Student: A histidine sits on a strand of this hotdog fold thioesterase from Alphaproteobacteria, beneath an antibody Fv's light chain. How is the site built around it?

The target: MSRIADGRFPQPPMAGMLGFHLVEVGYGTALFEGVAGPAHLNALGGVHGGFALALVDSACGCAGHSTLAAGEAYTTVETKANLTRPIPTDGTPVQCTGTVVTRGRKLIVVEAKLTLPDGKVAAVGTSTLIVL

The starting Fv: VH: QVQLTESGPGLVAPSQSLSITCTVSGFSPTFYIDHWVRQPPGKGLEWLVVITSNGSKFYNSALKSRLSISKDNSKSQVFLKMNSLQTDDTAMYYCARHYFAMYWGQGTTLTVSS VL: DIELTQSPATLSVTPGDSVSLSCRASQSVYIFLHWYQQKSHESPRLLIKYATFLESGIPSRFSGSGSGTDFTLSINSVETEDFGMYFCQQSWDLPYTFGGGTKLEIK

The two are predicted to dock like this:
Amino acid sequence: MSRIADGRFPQPPMAGMLGFHLVEVGYGTALFEGVAGPAHLNALGGVHGGFALALVDSACGCAGHSTLAAGEAYTTVETKANLTRPIPTDGTPVQCTGTVVTRGRKLIVVEAKLTLPDGKVAAVGTSTLIVL
Amino acid sequence: QVQLTESGPGLVAPSQSLSITCTVSGFSPTFYIDHWVRQPPGKGLEWLVVITSNGSKFYNSALKSRLSISKDNSKSQVFLKMNSLQTDDTAMYYCARHYFAMYWGQGTTLTVSS
Amino acid sequence: DIELTQSPATLSVTPGDSVSLSCRASQSVYIFLHWYQQKSHESPRLLIKYATFLESGIPSRFSGSGSGTDFTLSINSVETEDFGMYFCQQSWDLPYTFGGGTKLEIK
Repeated sequence: MSRIADGRFPQPPMAGMLGFHLVEVGYGTALFEGVAGPAHLNALGGVHGGFALALVDSACGCAGHSTLAAGEAYTTVETKANLTRPIPTDGTPVQCTGTVVTRGRKLIVVEAKLTLPDGKVAAVGTSTLIVL
Repeated sequence: QVQLTESGPGLVAPSQSLSITCTVSGFSPTFYIDHWVRQPPGKGLEWLVVITSNGSKFYNSALKSRLSISKDNSKSQVFLKMNSLQTDDTAMYYCARHYFAMYWGQGTTLTVSS
Repeated sequence: DIELTQSPATLSVTPGDSVSLSCRASQSVYIFLHWYQQKSHESPRLLIKYATFLESGIPSRFSGSGSGTDFTLSINSVETEDFGMYFCQQSWDLPYTFGGGTKLEIK
């Protein structure tokens, strides 16, 4: 059920399976929180880059979605993330904020930042959405 | 270090109103979720109301008609009001702030008695 | 709102016993479930975060398991300081709700 009327979006169904959830939505902004564990490791013993990329994609998509008028839809054209710091696997959560940079008629450009509890940045990213 | 301190009236007569202030210190981030939770003597924790950093509010549906929440960001304070108090509102009242982890206040006791 | 049901309400044990406390959610909260201990006259103390992760400074005799709707807090070889109340809390979706608690008491 949608919670748009009270400033909330429904939790994305895939998010729980990937270990993150939507915390807060504003106009052109979204905040996700996630925690990585042993199931998120890559073959080299670090957190798989896909975890960070999925968080960036989700935060950007939700932030862009929050700017849509009634009847508008969107799709993601591109999501990119630069991984700048290891993500913990000890139950320390991370947060990912998405912020719309440009809300054009057809294109929405969104940036995202993944942060650790000490404020250090573990990933930065961008996403381009197209209004349908 | 993050600290939360509740300040309230202690003893209130039935039918009157409760006002409790939560003061937060040692906290710099802008993204957080504030909670008010109560605990009647010998019972479990009952959430009352939540306010997010962007001002969205969520109320316990059984108590919604009697509750209000507000905040003053310049003073780092969160305010709980509860009207039409009854004796079964007697409880320890906690504020808590979520930012990566849940930070709890010490609580303040409210006794509703004539 | 997501309802958390804890069982049993009271668990009477002798120090040295191993015990398990249950928390069931009314819908999936995935891994977003936490366990707290509360002793008399104190605020809750986090024991287990995200279903299975032990909080720093908590003894290793505490462990958590489960995901989705069914969660368990286990205490291996209960010590005298472990008696008190235990609560689960979900952080999957607002409002972040609590279970009714389990009282762990000396037999």

Tutor: That is H21, whose strand continues through E24; E33 and a loop around G91 lie nearby. Bare residues are the target's, while H: and L: mark the antibody's heavy and light chains, each numbered sequentially. Every structure and binding outcome here is a computer prediction, not a measurement.

Student: H:F31 rests on L31 and T97, and H:H98 hydrogen-bonds to E33. Is binding diminished with H:F31→N and H:H98→Y?

Tutor: No, it is predicted to improve, making this the working design. The asparagine only grazes the target, while the tyrosine both bonds to E33 and packs against it, a plausible source of the gain.

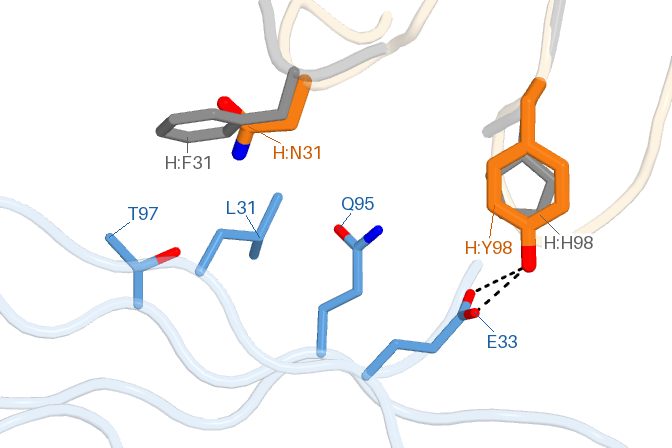
H:F31→N and H:H98→Y by L31, E33 and T97, with old side chains gray, new ones orange and target residues blue. Each close-up shows one of several predicted models, with close polar atoms joined by dashes; the description keeps to bonds found in a majority of the models.

Student: L:K49 touches G91, L:F53 covers D90 and G91, and L:Y50 bonds to E33 beside V35 and P93. Do L:K49→L, L:Y50→V and L:F53→R strengthen binding?

Tutor: No, predicted binding is far weaker, and no reliable pose emerges. Losing two rings and a hydrogen-bond donor together may be too much.

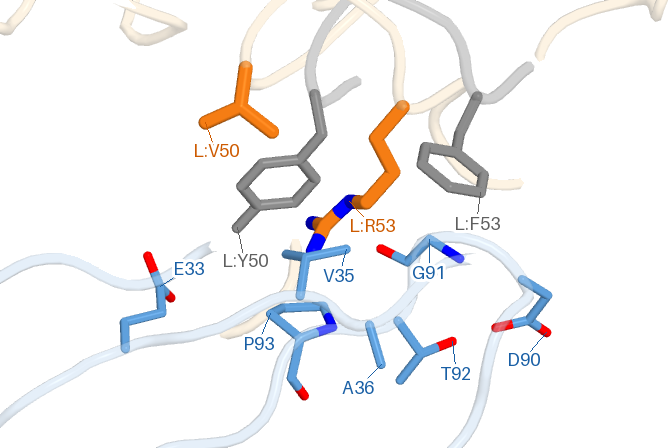
L:F53→R and L:Y50→V, overlaid on the earlier pose, near E33, V35 and G91.

Student: L:Y96 skims H21 and V23. True or false: with L:Y96→F, and L:F53→I at the G91 loop, the antibody binds less well.

Tutor: True, as modelled. Isoleucine keeps G91 but loses D90, and L:F96 makes no lasting contact. A flat ring may cover that loop better.

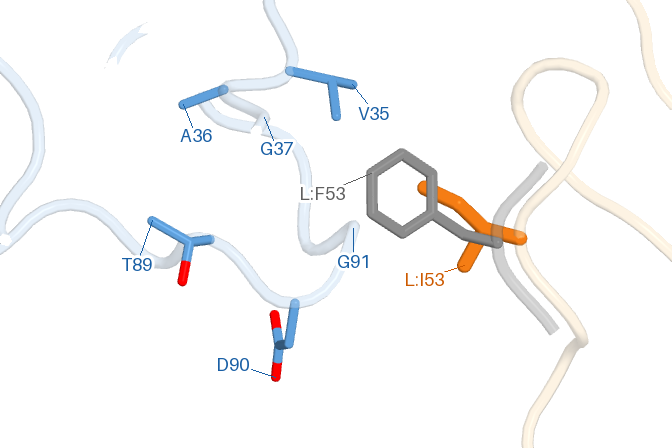
L:F53→I beside D90 and G91.

Student: H:Y98 holds E33, and H:F100 lies across P93, V94, Q95 and P117. Gain, loss or no change from H:Y98→S, H:F100→R and L:F53→Y?

Tutor: A predicted loss. Serine lets go of E33, arginine bonds to Q95 but leaves V94, and L:Y53 keeps the loop contacts. The new bond probably cannot repay two lost rings.

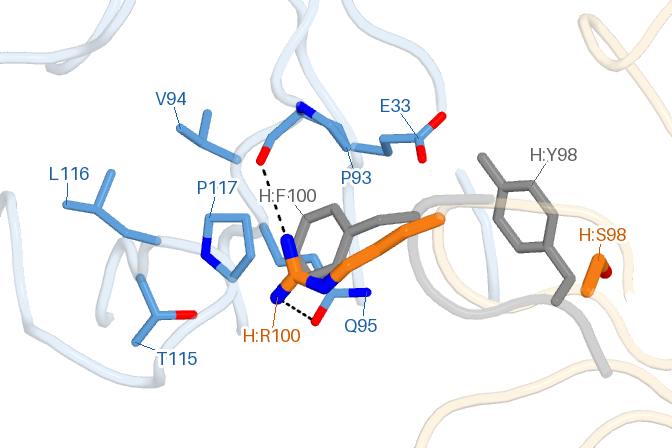
H:F100→R and H:Y98→S among E33, P93, Q95 and P117.

Student: H:F58 touches R8, L:Y30 covers G16 and M17, and L:S91 makes a backbone bond to H21. Keep, cut or indifferent on H:F58→L, L:Y30→R and L:S91→A?

Tutor: Cut; computed binding falls steeply. Arginine finds no steady partner and the H21 bond goes. H:L58 meets I4 and L:A91 brushes A5 to G7, suggesting the antibody has shifted.

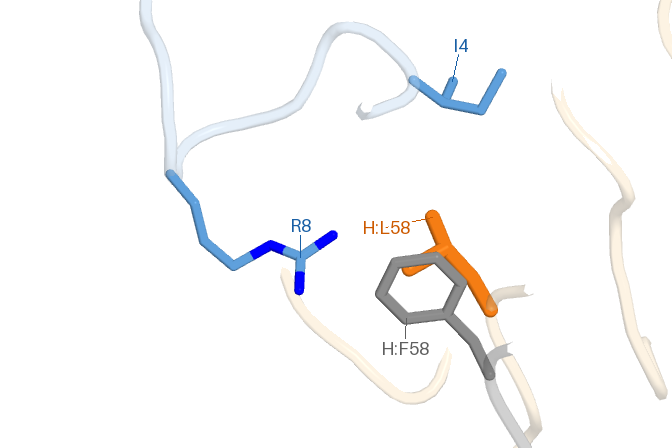
H:F58→L near I4 and R8, with the old binder overlaid on the new pose.

Student: L:F32 spans G19, F20 and H21. Is L:F32→L likely to hurt, along with L:Y30→P and L:F53→L?

Tutor: Yes, the prediction is much worse. L:L32 keeps only H21, L:L53 only G91, and proline hardly reaches G16. Glycines leave backbone exposed, which broad rings probably cover better.

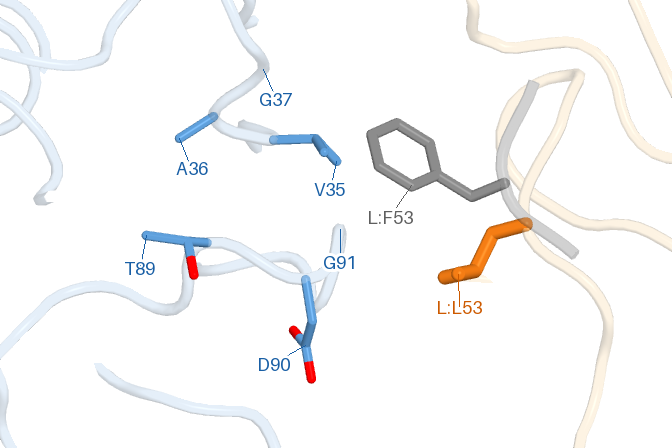
L:F53→L beside D90 and G91.

Student: H:S53 bonds to E24, L:D93 bonds to Q11, and H:Y99 grazes Q95 and P117. Do H:S53→D, H:Y99→S and L:D93→I diminish binding?

Tutor: No, predicted binding is about level, so the working design stands. Aspartate scarcely meets E24, serine grazes Q95, and isoleucine packs on Q11. Both lost bonds seem dispensable.

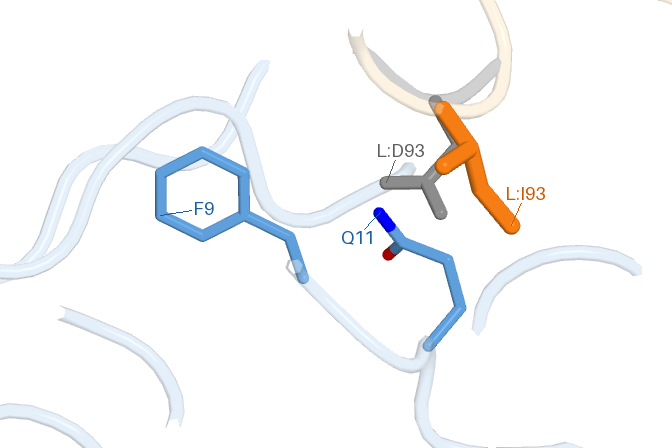
L:D93→I near F9 and Q11.

Student: H:N54 hydrogen-bonds to E24 and the V25 backbone. Does H:N54→M, with L:F32→L and L:F53→L, strengthen the hold?

Tutor: No, it is expected to weaken greatly. Methionine keeps a backbone bond to E24 and packs on V25, T29 and A30, but L:L32 loses G19 and F20, and L:L53 only skims its loop. Both leucines appeared in an earlier steep loss, which casts suspicion on them.

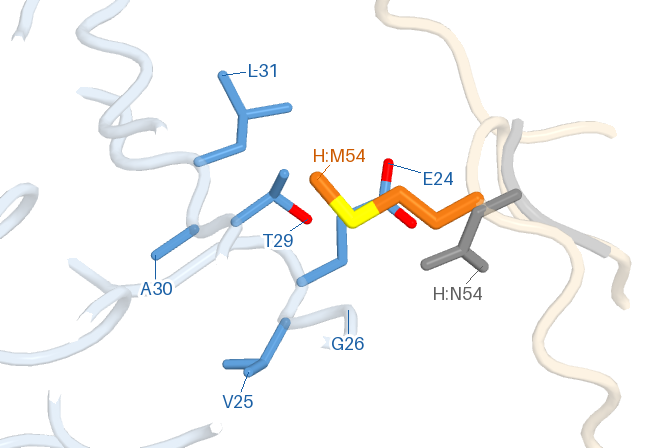
H:N54→M among E24, V25, T29 and A30.

Student: H:N31 brushes L31, Q95 and T97. True or false: H:N31→F, with H:N54→S at E24 and H:Y99→N at Q95, leaves the antibody binding less well.

Tutor: False; it is predicted to bind about as well, and nothing carries forward. Phenylalanine packs on V23, E24 and L31, serine bonds to E24, and asparagine to Q95. Restoring H:F31 without apparent cost hints that H:Y98 drove the first gain.

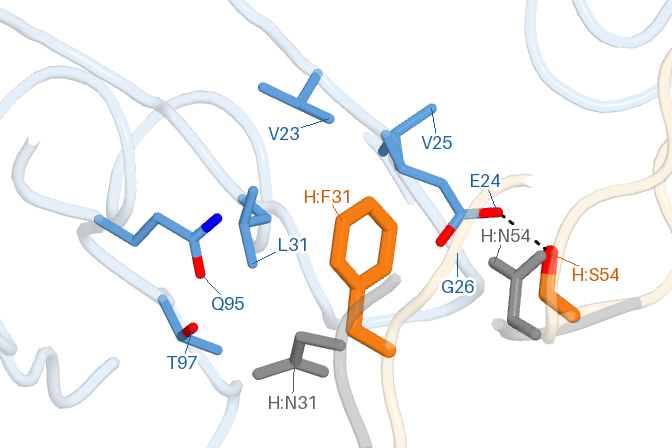
H:N31→F and H:N54→S near V23, E24 and L31.

Student: L:Y30 still covers G16 and M17, and L:Y50 meets E33, V35 and P93. Gain, loss or no change from L:Y30→T and L:Y50→I?

Tutor: Loss, by the prediction. Threonine retains only G16, and isoleucine only V35. Both likely lack the reach, and isoleucine has no hydroxyl to offer E33.

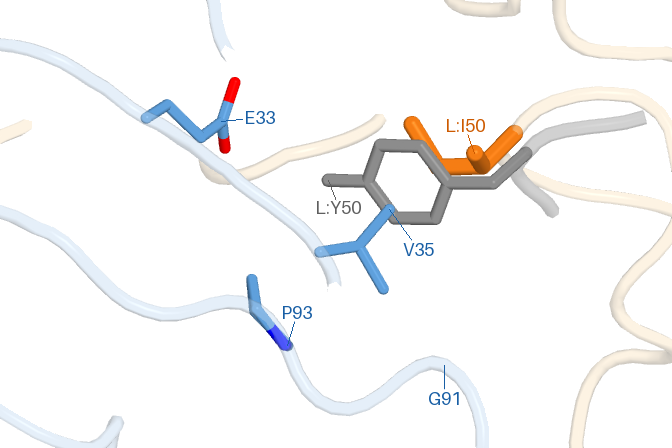
L:Y50→I near E33, V35 and P93.

Student: H:S56 skims D6 and G7. What is your call on H:S56→L, with L:F32→L over G19 to H21 and L:F53→I at the loop?

Tutor: Cut; modelled binding drops sharply, with no trustworthy pose. All three variants carrying L:F32→L fare very badly, though each also changes L:F53.

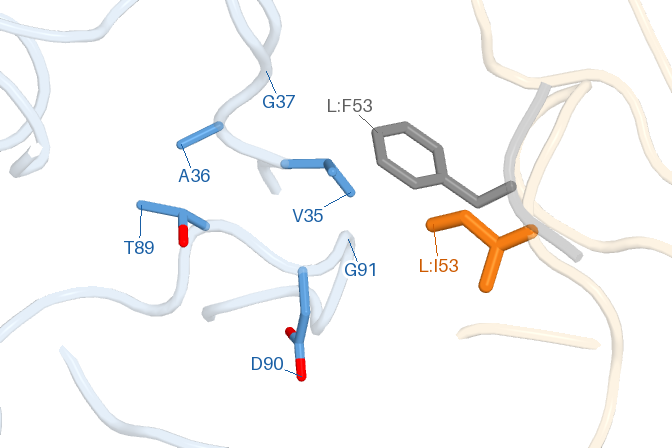
L:F53→I near D90 and G91.

Student: H:I33 now only brushes V23. Is H:I33→S alone likely to hurt?

Tutor: No, it should help, and this becomes the working design. Serine makes no steady contact. H:S53 gains a backbone bond to E24, while H:T52 and L:D93 lose their bonds to E24 and Q11. Less bulk may let the loops settle, but the contacts give no clear explanation.

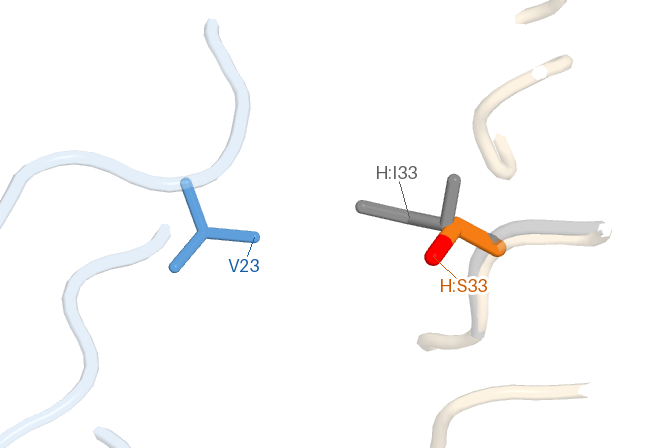
H:I33→S beside V23.

Student: H:N54 still bonds to E24 and V25. Is binding diminished by H:N54→K?

Tutor: No, it is essentially unchanged in the prediction, so asparagine stays. Lysine keeps the backbone bond and packing at E24 but loses the side-chain bonds. Those appear optional, and a positive charge beside this glutamate brings no evident benefit.

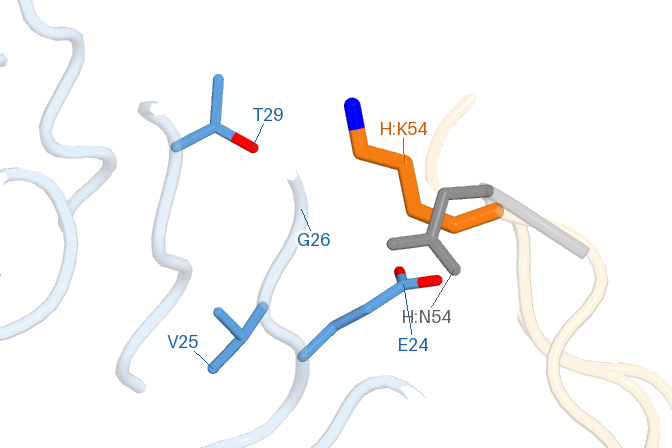
H:N54→K beside E24 and V25.

Student: L:F53 now covers V35, D90 and G91, while H:S56 and L:L94 lack steady contacts. Do H:S56→A, L:F53→Y and L:L94→N strengthen binding?

Tutor: No, predicted binding weakens. Tyrosine loses V35, alanine stays clear of the target, and asparagine gains a backbone bond to R8. Even an added hydroxyl may fit poorly at the loop, though that swap is not isolated.

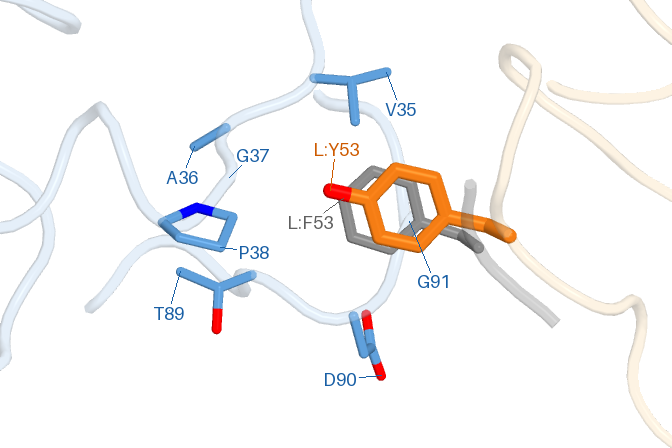
L:F53→Y near V35, D90 and G91.

Student: L:S91 has its backbone bond to H21, while H:F58 and L:P95 hold nothing steadily. True or false: H:F58→Y, L:S91→D and L:P95→S leave the antibody binding less well.

Tutor: False; it is predicted to bind better, and all three are kept. Aspartate preserves the H21 bond, and the other two remain without steady contacts. L:I31 now packs on G19 and L:L94 on V23, so the light-chain loops may sit more closely.

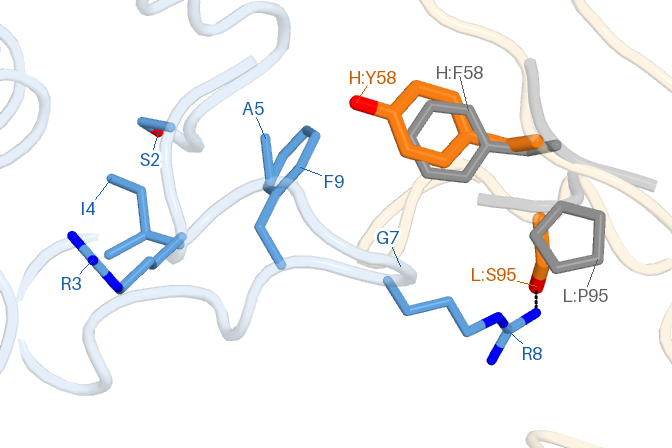
H:F58→Y and L:P95→S near target residues S2 to F9.

Student: Which design comes out best overall?

Tutor: That one, carrying H:F31→N, H:I33→S, H:F58→Y, H:H98→Y, L:S91→D and L:P95→S. It is predicted to bind far better than the start, with a confidently modelled interface.

Its sequence: VH: QVQLTESGPGLVAPSQSLSITCTVSGFSPTNYSDHWVRQPPGKGLEWLVVITSNGSKYYNSALKSRLSISKDNSKSQVFLKMNSLQTDDTAMYYCARYYFAMYWGQGTTLTVSS VL: DIELTQSPATLSVTPGDSVSLSCRASQSVYIFLHWYQQKSHESPRLLIKYATFLESGIPSRFSGSGSGTDFTLSINSVETEDFGMYFCQQDWDLSYTFGGGTKLEIK

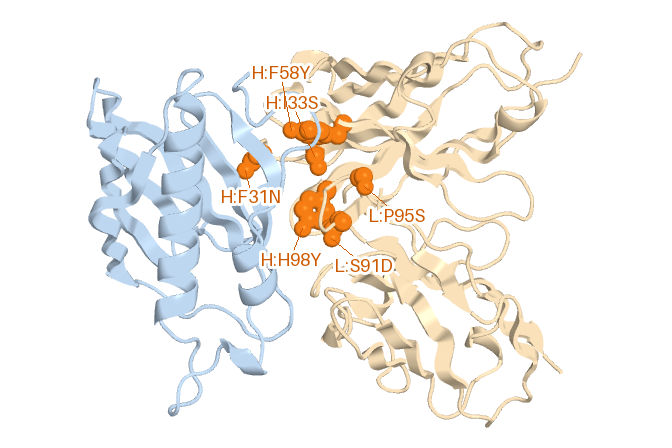
The final complex, with the target pale blue, the binder pale orange and changed side chains as orange spheres.

Student: So what does this target want?

Tutor: The predictions favor aromatic cover: L:Y30 on G16 and M17, L:F32 on G19 to H21, L:F53 on the G91 loop, and H:F100 on the patch around P93 and P117. They favor tyrosines at H:98 and L:50 bonding to E33, backbone bonds to H21 from L:91 and L:W92, and a small serine at H:33. The side chains facing E24 are more forgiving. Avoid trading those rings for smaller or charged residues: every such variant loses predicted binding, although grouped swaps leave each position's share uncertain.